The target is a DUF3263 domain-containing protein from Rhodococcus.

Target sequence: MAQHNKGPRGHIATRAPLKQHKVYEDRAAELGIPAGDYSVLILAITHGLDIPDYISDKLHPDQLRLLEVEAAGSLRRIEQLAVGA

Starting minibinder: MSLEEMLKLHKKNRKATLDFLKNMLDEAKAEGEEGKEMAKQVESWIKSFEEKADLIQKKIEELIKAES

Computed backbone of the complex, before any changes:
């Protein structure tokens, strides 16, 4: 049975998820996606993984194309984007 | 988008990714011994990402120069 948390604030003021959460919210808002999707997106890019469809469907097409190239690390795909421009 | 817009967006994307990873690194280090292996992993991720991002940025810059 969960209780209301009225004890000491614990880690609220110093290393709180609140500080990390605000950074993610600001970055996510710039991309037009929820903060939870932002974390998944960043880790996918970092590890060179495919961006999940439920995230890629929410992104602007130009941003999506660049992010996909960045995740794959494909210098040849960058040339293809330039031709499309 | 233009190549100049692509470069600007790429720089924004790489800064966002590095900020995220550096925050993860700081959190892992703050856990001391318990976070040691995670910190080592995140440092490796940062290094690999920076190498890839540098190649991508250089390529975009080369395409801009070739277009001008």
């Amino acid at each position: 049975m969960a209780q209301h948390n009225k004890g000491p604030r614990g880690h609220i003021a110093t290393r709180a998820p609140l500080k990390q959460h605000k950074v993610y919210e600001d970055r996510a808002a710039e991309l037009g996606i929820p903060a939870g999707d932002y974390s998944v997106l960043i880790l996918a890019i970092t590890h060179g993984l495919d961006i999940p469809d439920y995230i890629s469907d929410k992104l602007h097409p130009d941003q999506l194309r660049l992010l996909e190239v960045e995740a794959a690390g494909s210098l040849r795909r960058i040339e293809q984007l330039a031709v499309g421009a | 988008m233009s190549l100049e817009e692509m470069l600007k967006l790429h720089k924004k994307n790489r800064k966002a990714t590095l900020d995220f990873l550096k925050n993860m690194l700081d959190e892992a280090k703050a856990e001391g011994e318990e976070g040691k292996e995670m910190a080592k992993q995140v440092e490796s991720w940062i290094k690999s990402f920076e190498e890839k991002a540098d190649l991508i940025q250089k390529k975009i810059e080369e395409l801009i120069k070739a277009e001008s």

All structures and outcomes here are computed predictions, not laboratory measurements.

## Design 1: K59I

The binder with K59I is predicted to bind far less avidly than the starting design. On binder helix 2, Lys59 lies against target Leu75, Ile78 and Glu79 and forms a salt bridge with that glutamate. With isoleucine, no reliable pose emerges. Hydrophobic bulk probably cannot replace a long side chain ending in a positive charge. Lys59 stays.

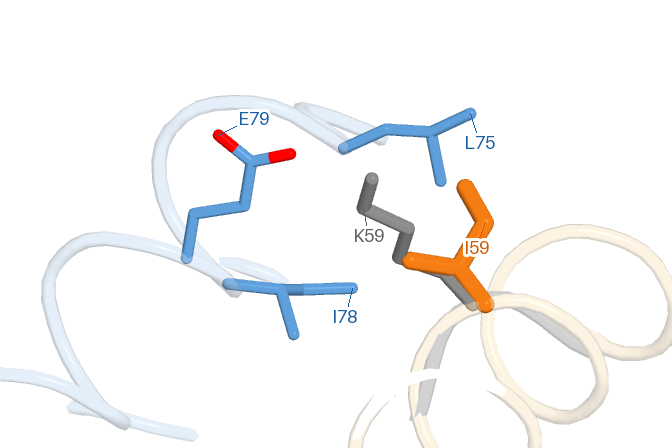
K59I laid onto the earlier pose, with the old side chain gray, the new one orange, and target Leu75, Ile78 and Glu79 blue. Only one of the repeated predictions is pictured each time, with dashes for its possible hydrogen bonds; only those that persist from model to model count as bonds in the text.

## Design 2: M38T

For the M38T variant, the predicted verdict is a roughly equivalent binder. Met38, on binder helix 2, has no consistent contact with the target, and the smaller threonine only grazes target Ile12. Neither seems to contribute much, and the starting design remains the best so far.

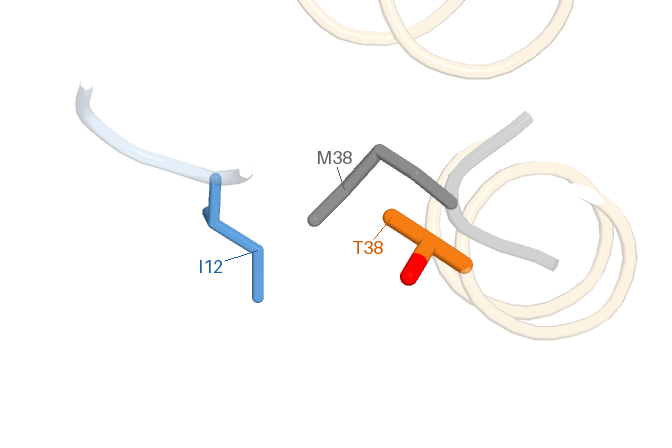
M38T beside target Ile12.

## Design 3: F20I

Adding F20I is expected to make binding weaker. Phe20, on binder helix 1, nestles among target Tyr24, Ser39, Ile42 and Leu43, whereas the variant cannot be placed with confidence. A smaller, branched side chain probably covers this largely hydrophobic patch less well than the ring. The mutation is dropped.

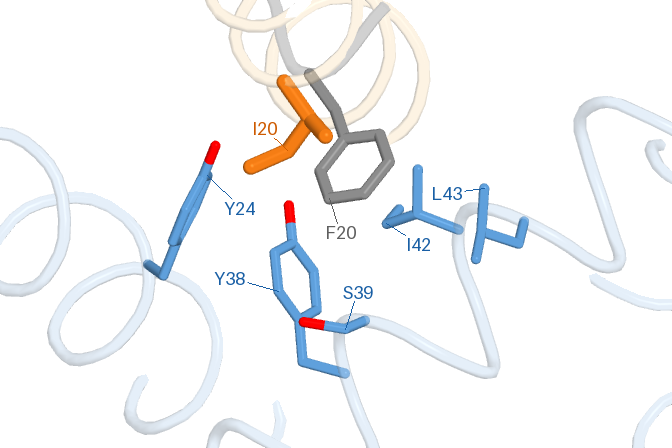
F20I among target Tyr24, Tyr38, Ser39, Ile42 and Leu43.

## Design 4: A30E

The binder with A30E is predicted to bind far more avidly than the best design so far. Ala30, on binder helix 1, makes no lasting contact, but glutamate reaches target Lys19 and forms a salt bridge. This new charge pair plausibly helps anchor the helix. A30E is carried forward.

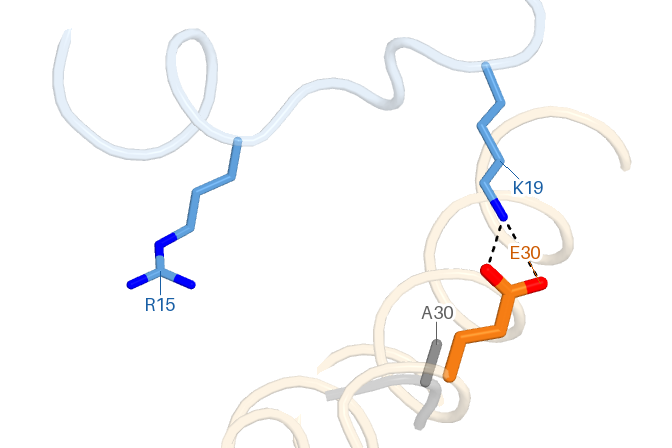
A30E near target Arg15 and Lys19.

## Design 5: N23Q

For N23Q, made on the A30E design, the predicted verdict is a greatly impaired binder. Asn23, on binder helix 1, rests against target Gln20, while glutamine only brushes target Tyr24. Binder Met24 gains contact with target Ile12, but binder Asp19 loses its salt bridge to target Arg27, and binder Lys52 its hydrogen bond to the backbone of target Ile45. The longer amide may unsettle the wider fit. Asn23 stays.

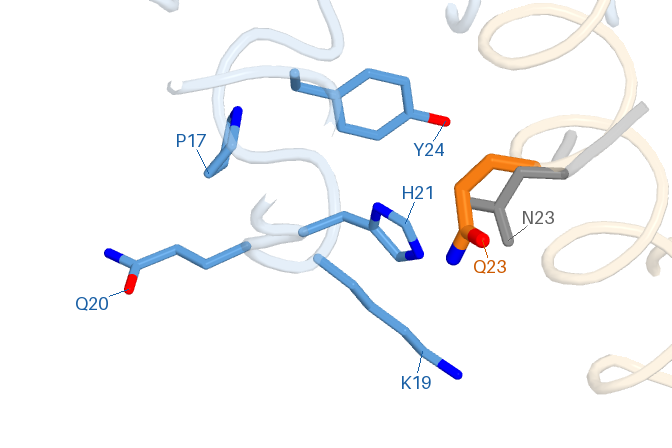
N23Q with target residues including Gln20 and Tyr24.

## Design 6: W45T

Adding W45T is expected to weaken binding. Trp45, on binder helix 2, covers target Thr46 and His47, and threonine reaches only Thr46. Among other changes, the salt bridges from binder Asp19 and Glu30 disappear. Target Arg27 gains a hydrogen bond with binder Asn13 but also sits against the like-charged binder Lys12. The broad indole may help hold the pose, and it is retained.

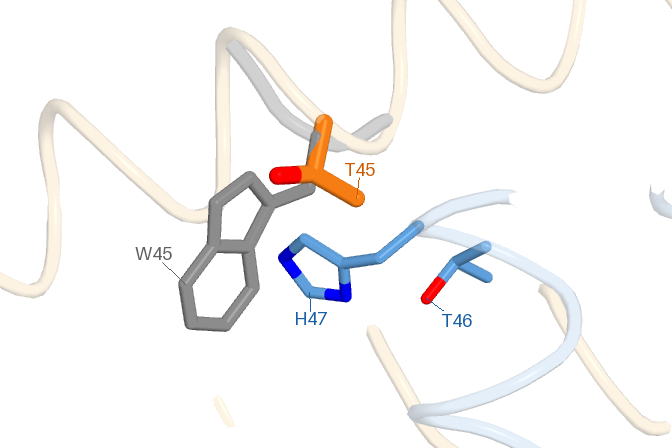
W45T beside target Thr46 and His47.

## Design 7: I60T

The binder with I60T is predicted to bind far less avidly than the best design so far. Ile60, on binder helix 2, makes a hydrophobic contact with target Ile78. Threonine yields no dependable pose. It keeps the branching but is smaller and polar, which probably suits this partner poorly. Ile60 stays.

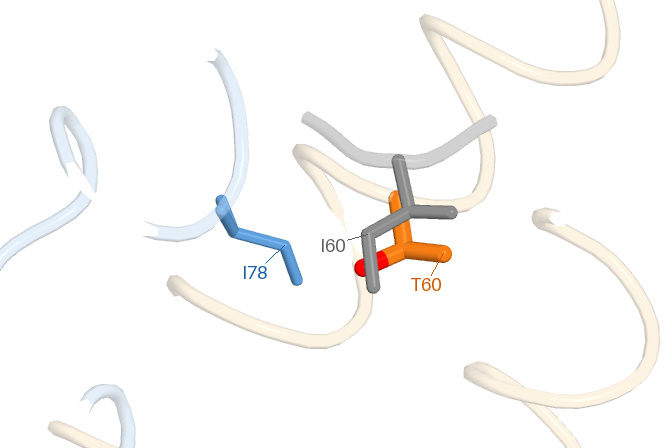
I60T beside target Ile78.

## Design 8: L63V

For the L63V variant, the computed verdict is an impaired binder. Leu63, on binder helix 2, leans on target Glu79, whereas valine meets target Ala82. Farther off, binder Phe20 loses contact with target Tyr38. Both side chains are hydrophobic, so reach or shape is the likelier cause. The mutation is set aside.

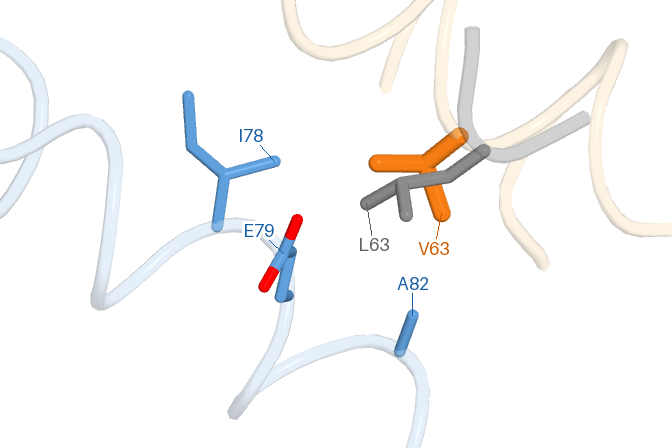
L63V with target Ile78, Glu79 and Ala82.

## Design 9: H10R

Adding H10R is expected to make binding much weaker. His10, on binder helix 1, sits against target Glu70 and hydrogen-bonds to it. Arginine could in principle pair with that carboxylate, yet the variant has no trustworthy pose. The site may need the compact ring more than a positive charge. His10 stays.

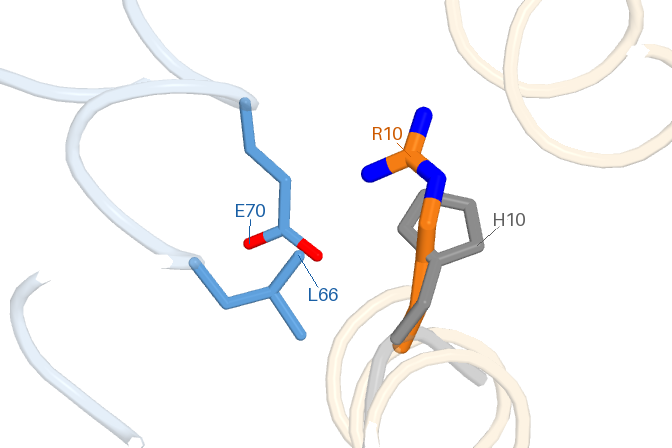
H10R laid onto the earlier pose, with target Leu66 and Glu70.

## Design 10: E67F

The binder with E67F is predicted to bind far less avidly than the best design so far. At this position, near the end of binder helix 2, neither glutamate nor phenylalanine steadily touches the target. Even so, the pose shifts and binder Glu30 loses its salt bridge to target Lys19. Local contacts do not explain why. Glu67 is kept.

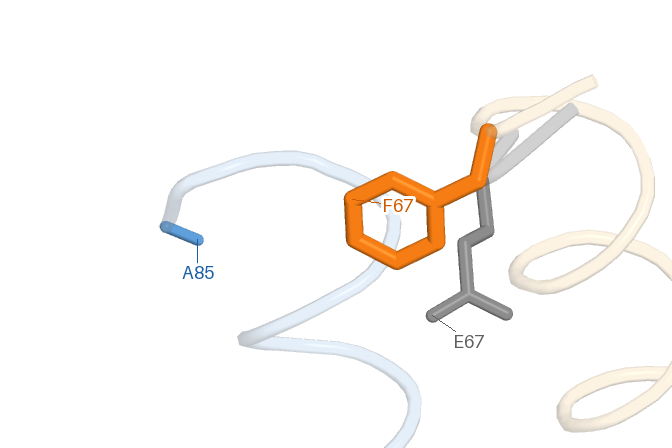
E67F with target Ala85.

## Design 11: F20I

For F20I, now made on the A30E design, the predicted verdict is a severely impaired binder. Here binder Phe20 contacts target Ala16, Tyr24, Tyr38, Ser39, Ile42 and Leu43. Isoleucine keeps only Tyr24, Tyr38 and Ile42. Other contacts along helix 1 rearrange, with target Arg27 trading its salt bridge to binder Asp19 for contacts with binder Asn13 and Ala16. Isoleucine again seems unable to span the patch, and Phe20 stays.

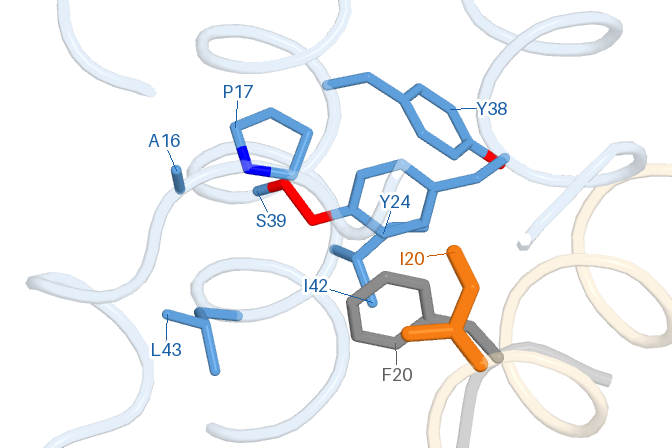
F20I among target Ala16, Pro17, Tyr24, Tyr38, Ser39, Ile42 and Leu43.

## Design 12: W45L

Adding W45L is expected to weaken binding greatly. Binder Trp45 lies across target Thr46 and His47, and with leucine no convincing complex is modelled. Together with W45T, this suggests that the large, flat ring matters beyond hydrophobicity alone. The contacts do not show why leucine fares worse than threonine. Trp45 stays.

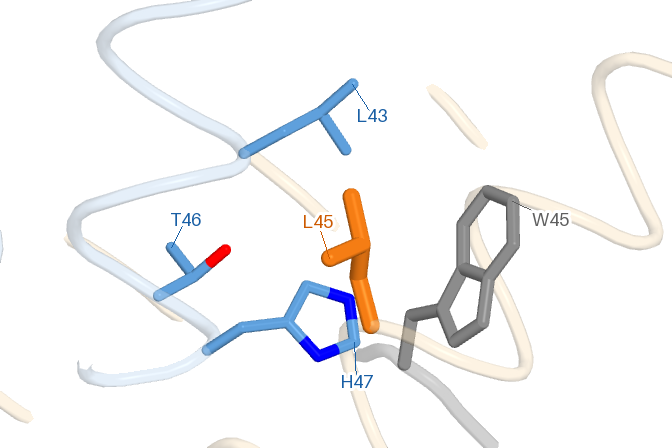
W45L near target Leu43, Thr46 and His47.

## Design 13: N13T

The binder with N13T is predicted to bind far less avidly than the best design so far. Asn13, on binder helix 1, hydrogen-bonds to target Gln63 and Glu70 and touches target Leu67. The variant's placement is uncertain. Threonine's short hydroxyl arm probably cannot bridge these polar partners as the amide does. The mutation is dropped.

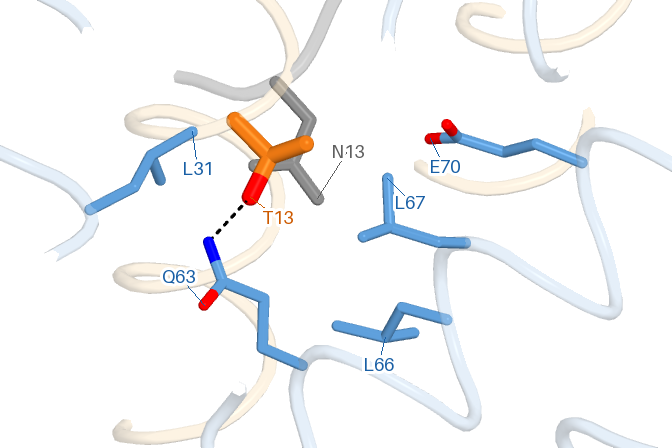
N13T with target Leu31, Gln63, Leu66, Leu67 and Glu70.

## Design 14: K12R

For the K12R variant, the computed verdict is a greatly impaired binder. Lys12, on binder helix 1, only skims target Glu30, while arginine hydrogen-bonds to that residue's backbone. Binder Asn23 also gains contact with target Tyr24, but binder Lys52 loses its bond to the backbone of target Ile45. That loss may contribute, though the contacts hardly explain so large a drop. Lys12 stays.

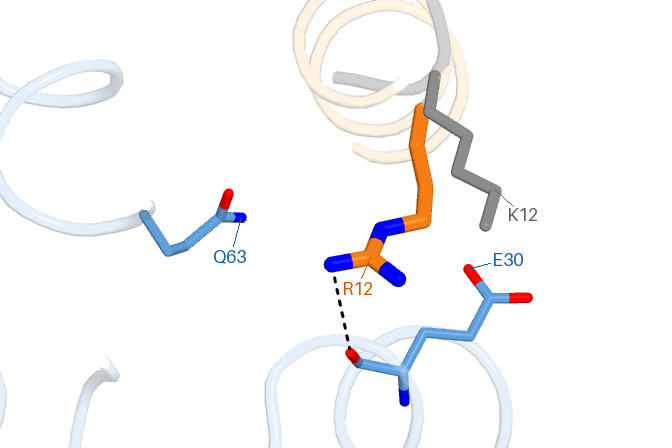
K12R near target Glu30 and Gln63.

## Design 15: K59S

Adding K59S is expected to make binding much weaker. Serine gives up the salt bridge from binder Lys59 to target Glu79 and scarcely reaches target Leu75 and Ile78. Elsewhere, binder Trp45 gains a hydrogen bond to target His47, and binder His10 loses its packing against target Glu70. As with isoleucine, lost charge and reach are the likely causes. Lys59 is kept.

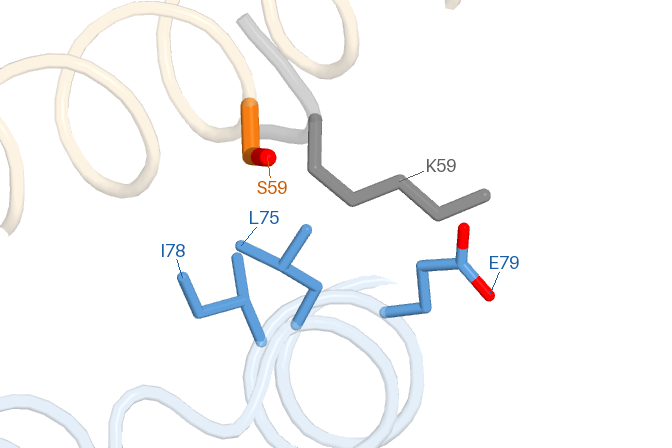
K59S with target Leu75, Ile78 and Glu79.

## Design 16: K59F

The binder with K59F is predicted to bind far less avidly than the best design so far. Phenylalanine has the bulk to cover target Leu75 and Ile78 but cannot form lysine's salt bridge to target Glu79, and no reliable pose results. Small, branched and aromatic replacements all fare badly, which points to the charge they all lack. Binder Lys59 stays.

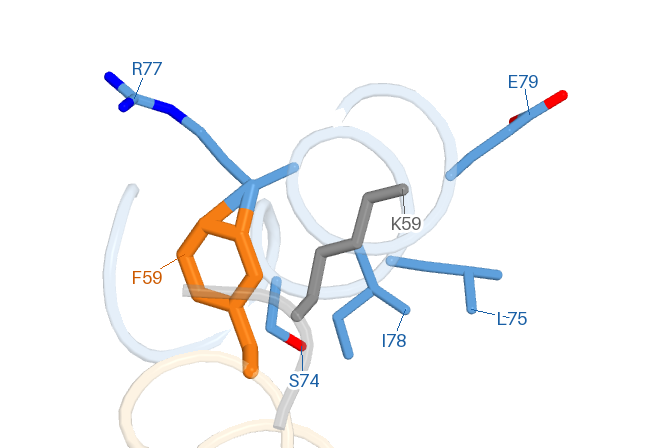
K59F among target Ser74, Leu75, Arg77, Ile78 and Glu79.

## Design 17: K52R

For the K52R variant, the predicted verdict is an improved binder. Lys52, on binder helix 2, hydrogen-bonds to the backbone of target Ile45 and Ala71 and rests on target Gly73. Arginine keeps the Ile45 and Gly73 contacts and exchanges Ala71 for the backbone of target Thr46. Its broad guanidinium group may better match the neighbouring carbonyls near the end of that target helix. K52R is carried forward, giving A30E+K52R.

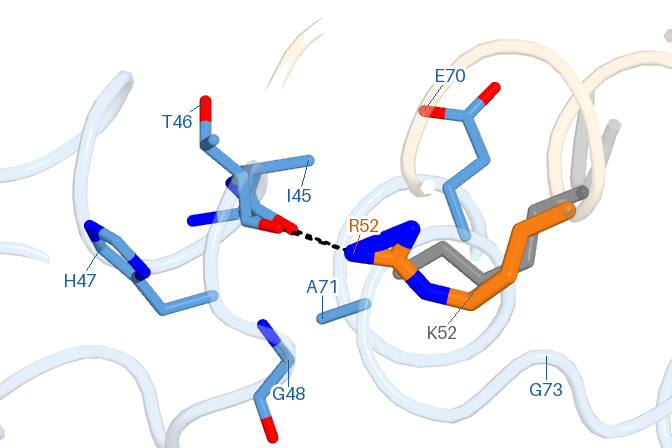
K52R with target residues including Ile45, Thr46, Ala71 and Gly73.

## Design 18: T17I

Adding T17I to A30E+K52R is expected to make binding tighter. Thr17, on binder helix 1, touches target Ile42, and isoleucine extends that contact to target Ile45. Replacing a hydroxyl with more hydrocarbon probably suits this nonpolar surface. Binder Leu55 also gains contact with target Leu75, while binder Asn13 parts from target Leu67. T17I is carried forward.

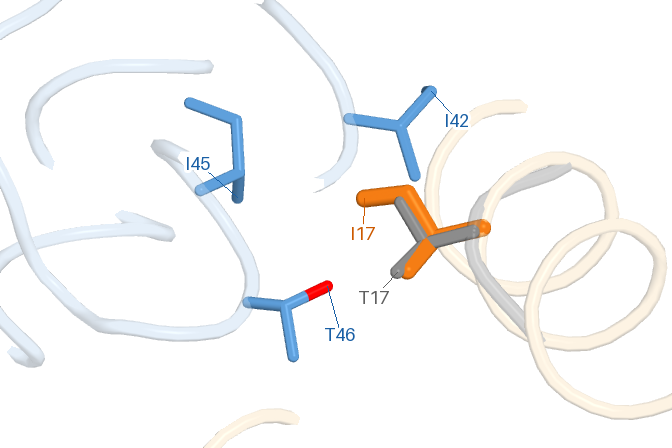
T17I beside target Ile42, Ile45 and Thr46.

## Design 19: F20T

The binder with F20T is predicted to bind far less avidly than the best design so far. Binder Phe20 is surrounded by target Tyr24, Tyr38, Ser39, Ile42 and Leu43, and threonine leaves the pose unresolved. Like isoleucine, it is probably too small for the site, and it is polar as well. Phe20 stays.

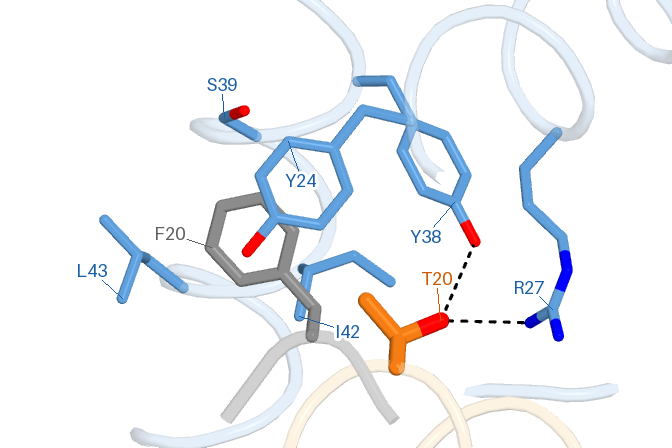
F20T among target Tyr24, Arg27, Tyr38, Ser39, Ile42 and Leu43.

## The resulting design

The best design overall is T17I+A30E+K52R. It is predicted to bind far better than the starting design, and its interface is modelled with confidence.

Final sequence: MSLEEMLKLHKKNRKAILDFLKNMLDEAKEEGEEGKEMAKQVESWIKSFEERADLIQKKIEELIKAES

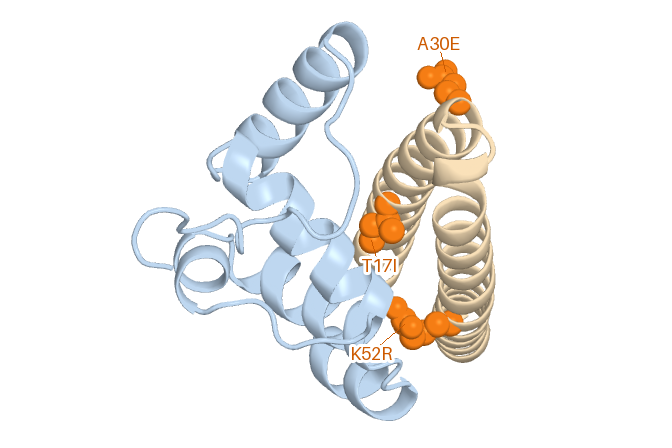
The whole final complex, with the target pale blue, the binder pale orange, and the side chains changed by T17I+A30E+K52R as orange spheres.

## What this target wants from a binder

On binder helix 1, the predictions favor a large aromatic side chain at position 20, spanning target Tyr24, Tyr38, Ser39, Ile42 and Leu43, and a hydrophobic isoleucine at 17 against target Ile42 and Ile45. They favor compact polar residues on either side: binder His10 and Asn13 hydrogen-bond to target Glu70, Asn13 also to target Gln63, and binder Asn23 fits beside target Gln20 and Tyr24. Glutamate at binder position 30 gives the largest predicted gain. Its salt bridge to target Lys19 is not among the final design's contacts, however, so that explanation remains tentative.

On binder helix 2, the predictions favor tryptophan at 45 over target Thr46 and His47, and arginine at 52 to donate hydrogen bonds to the target backbone. Lysine at 59 offers both a hydrocarbon stem for target Leu75 and Ile78 and a charge for target Glu79. Binder Ile60 and Leu63 add packing along the same target helix.

The predictions argue against shrinking the aromatic anchors at binder positions 20 and 45, removing the charge at 59, or trimming the side chains at 60 and 63. They also discourage assuming that a mutation is safe because it is conservative or makes no target contact: M38T changes little, but K12R, N23Q and E67F all weaken predicted binding sharply.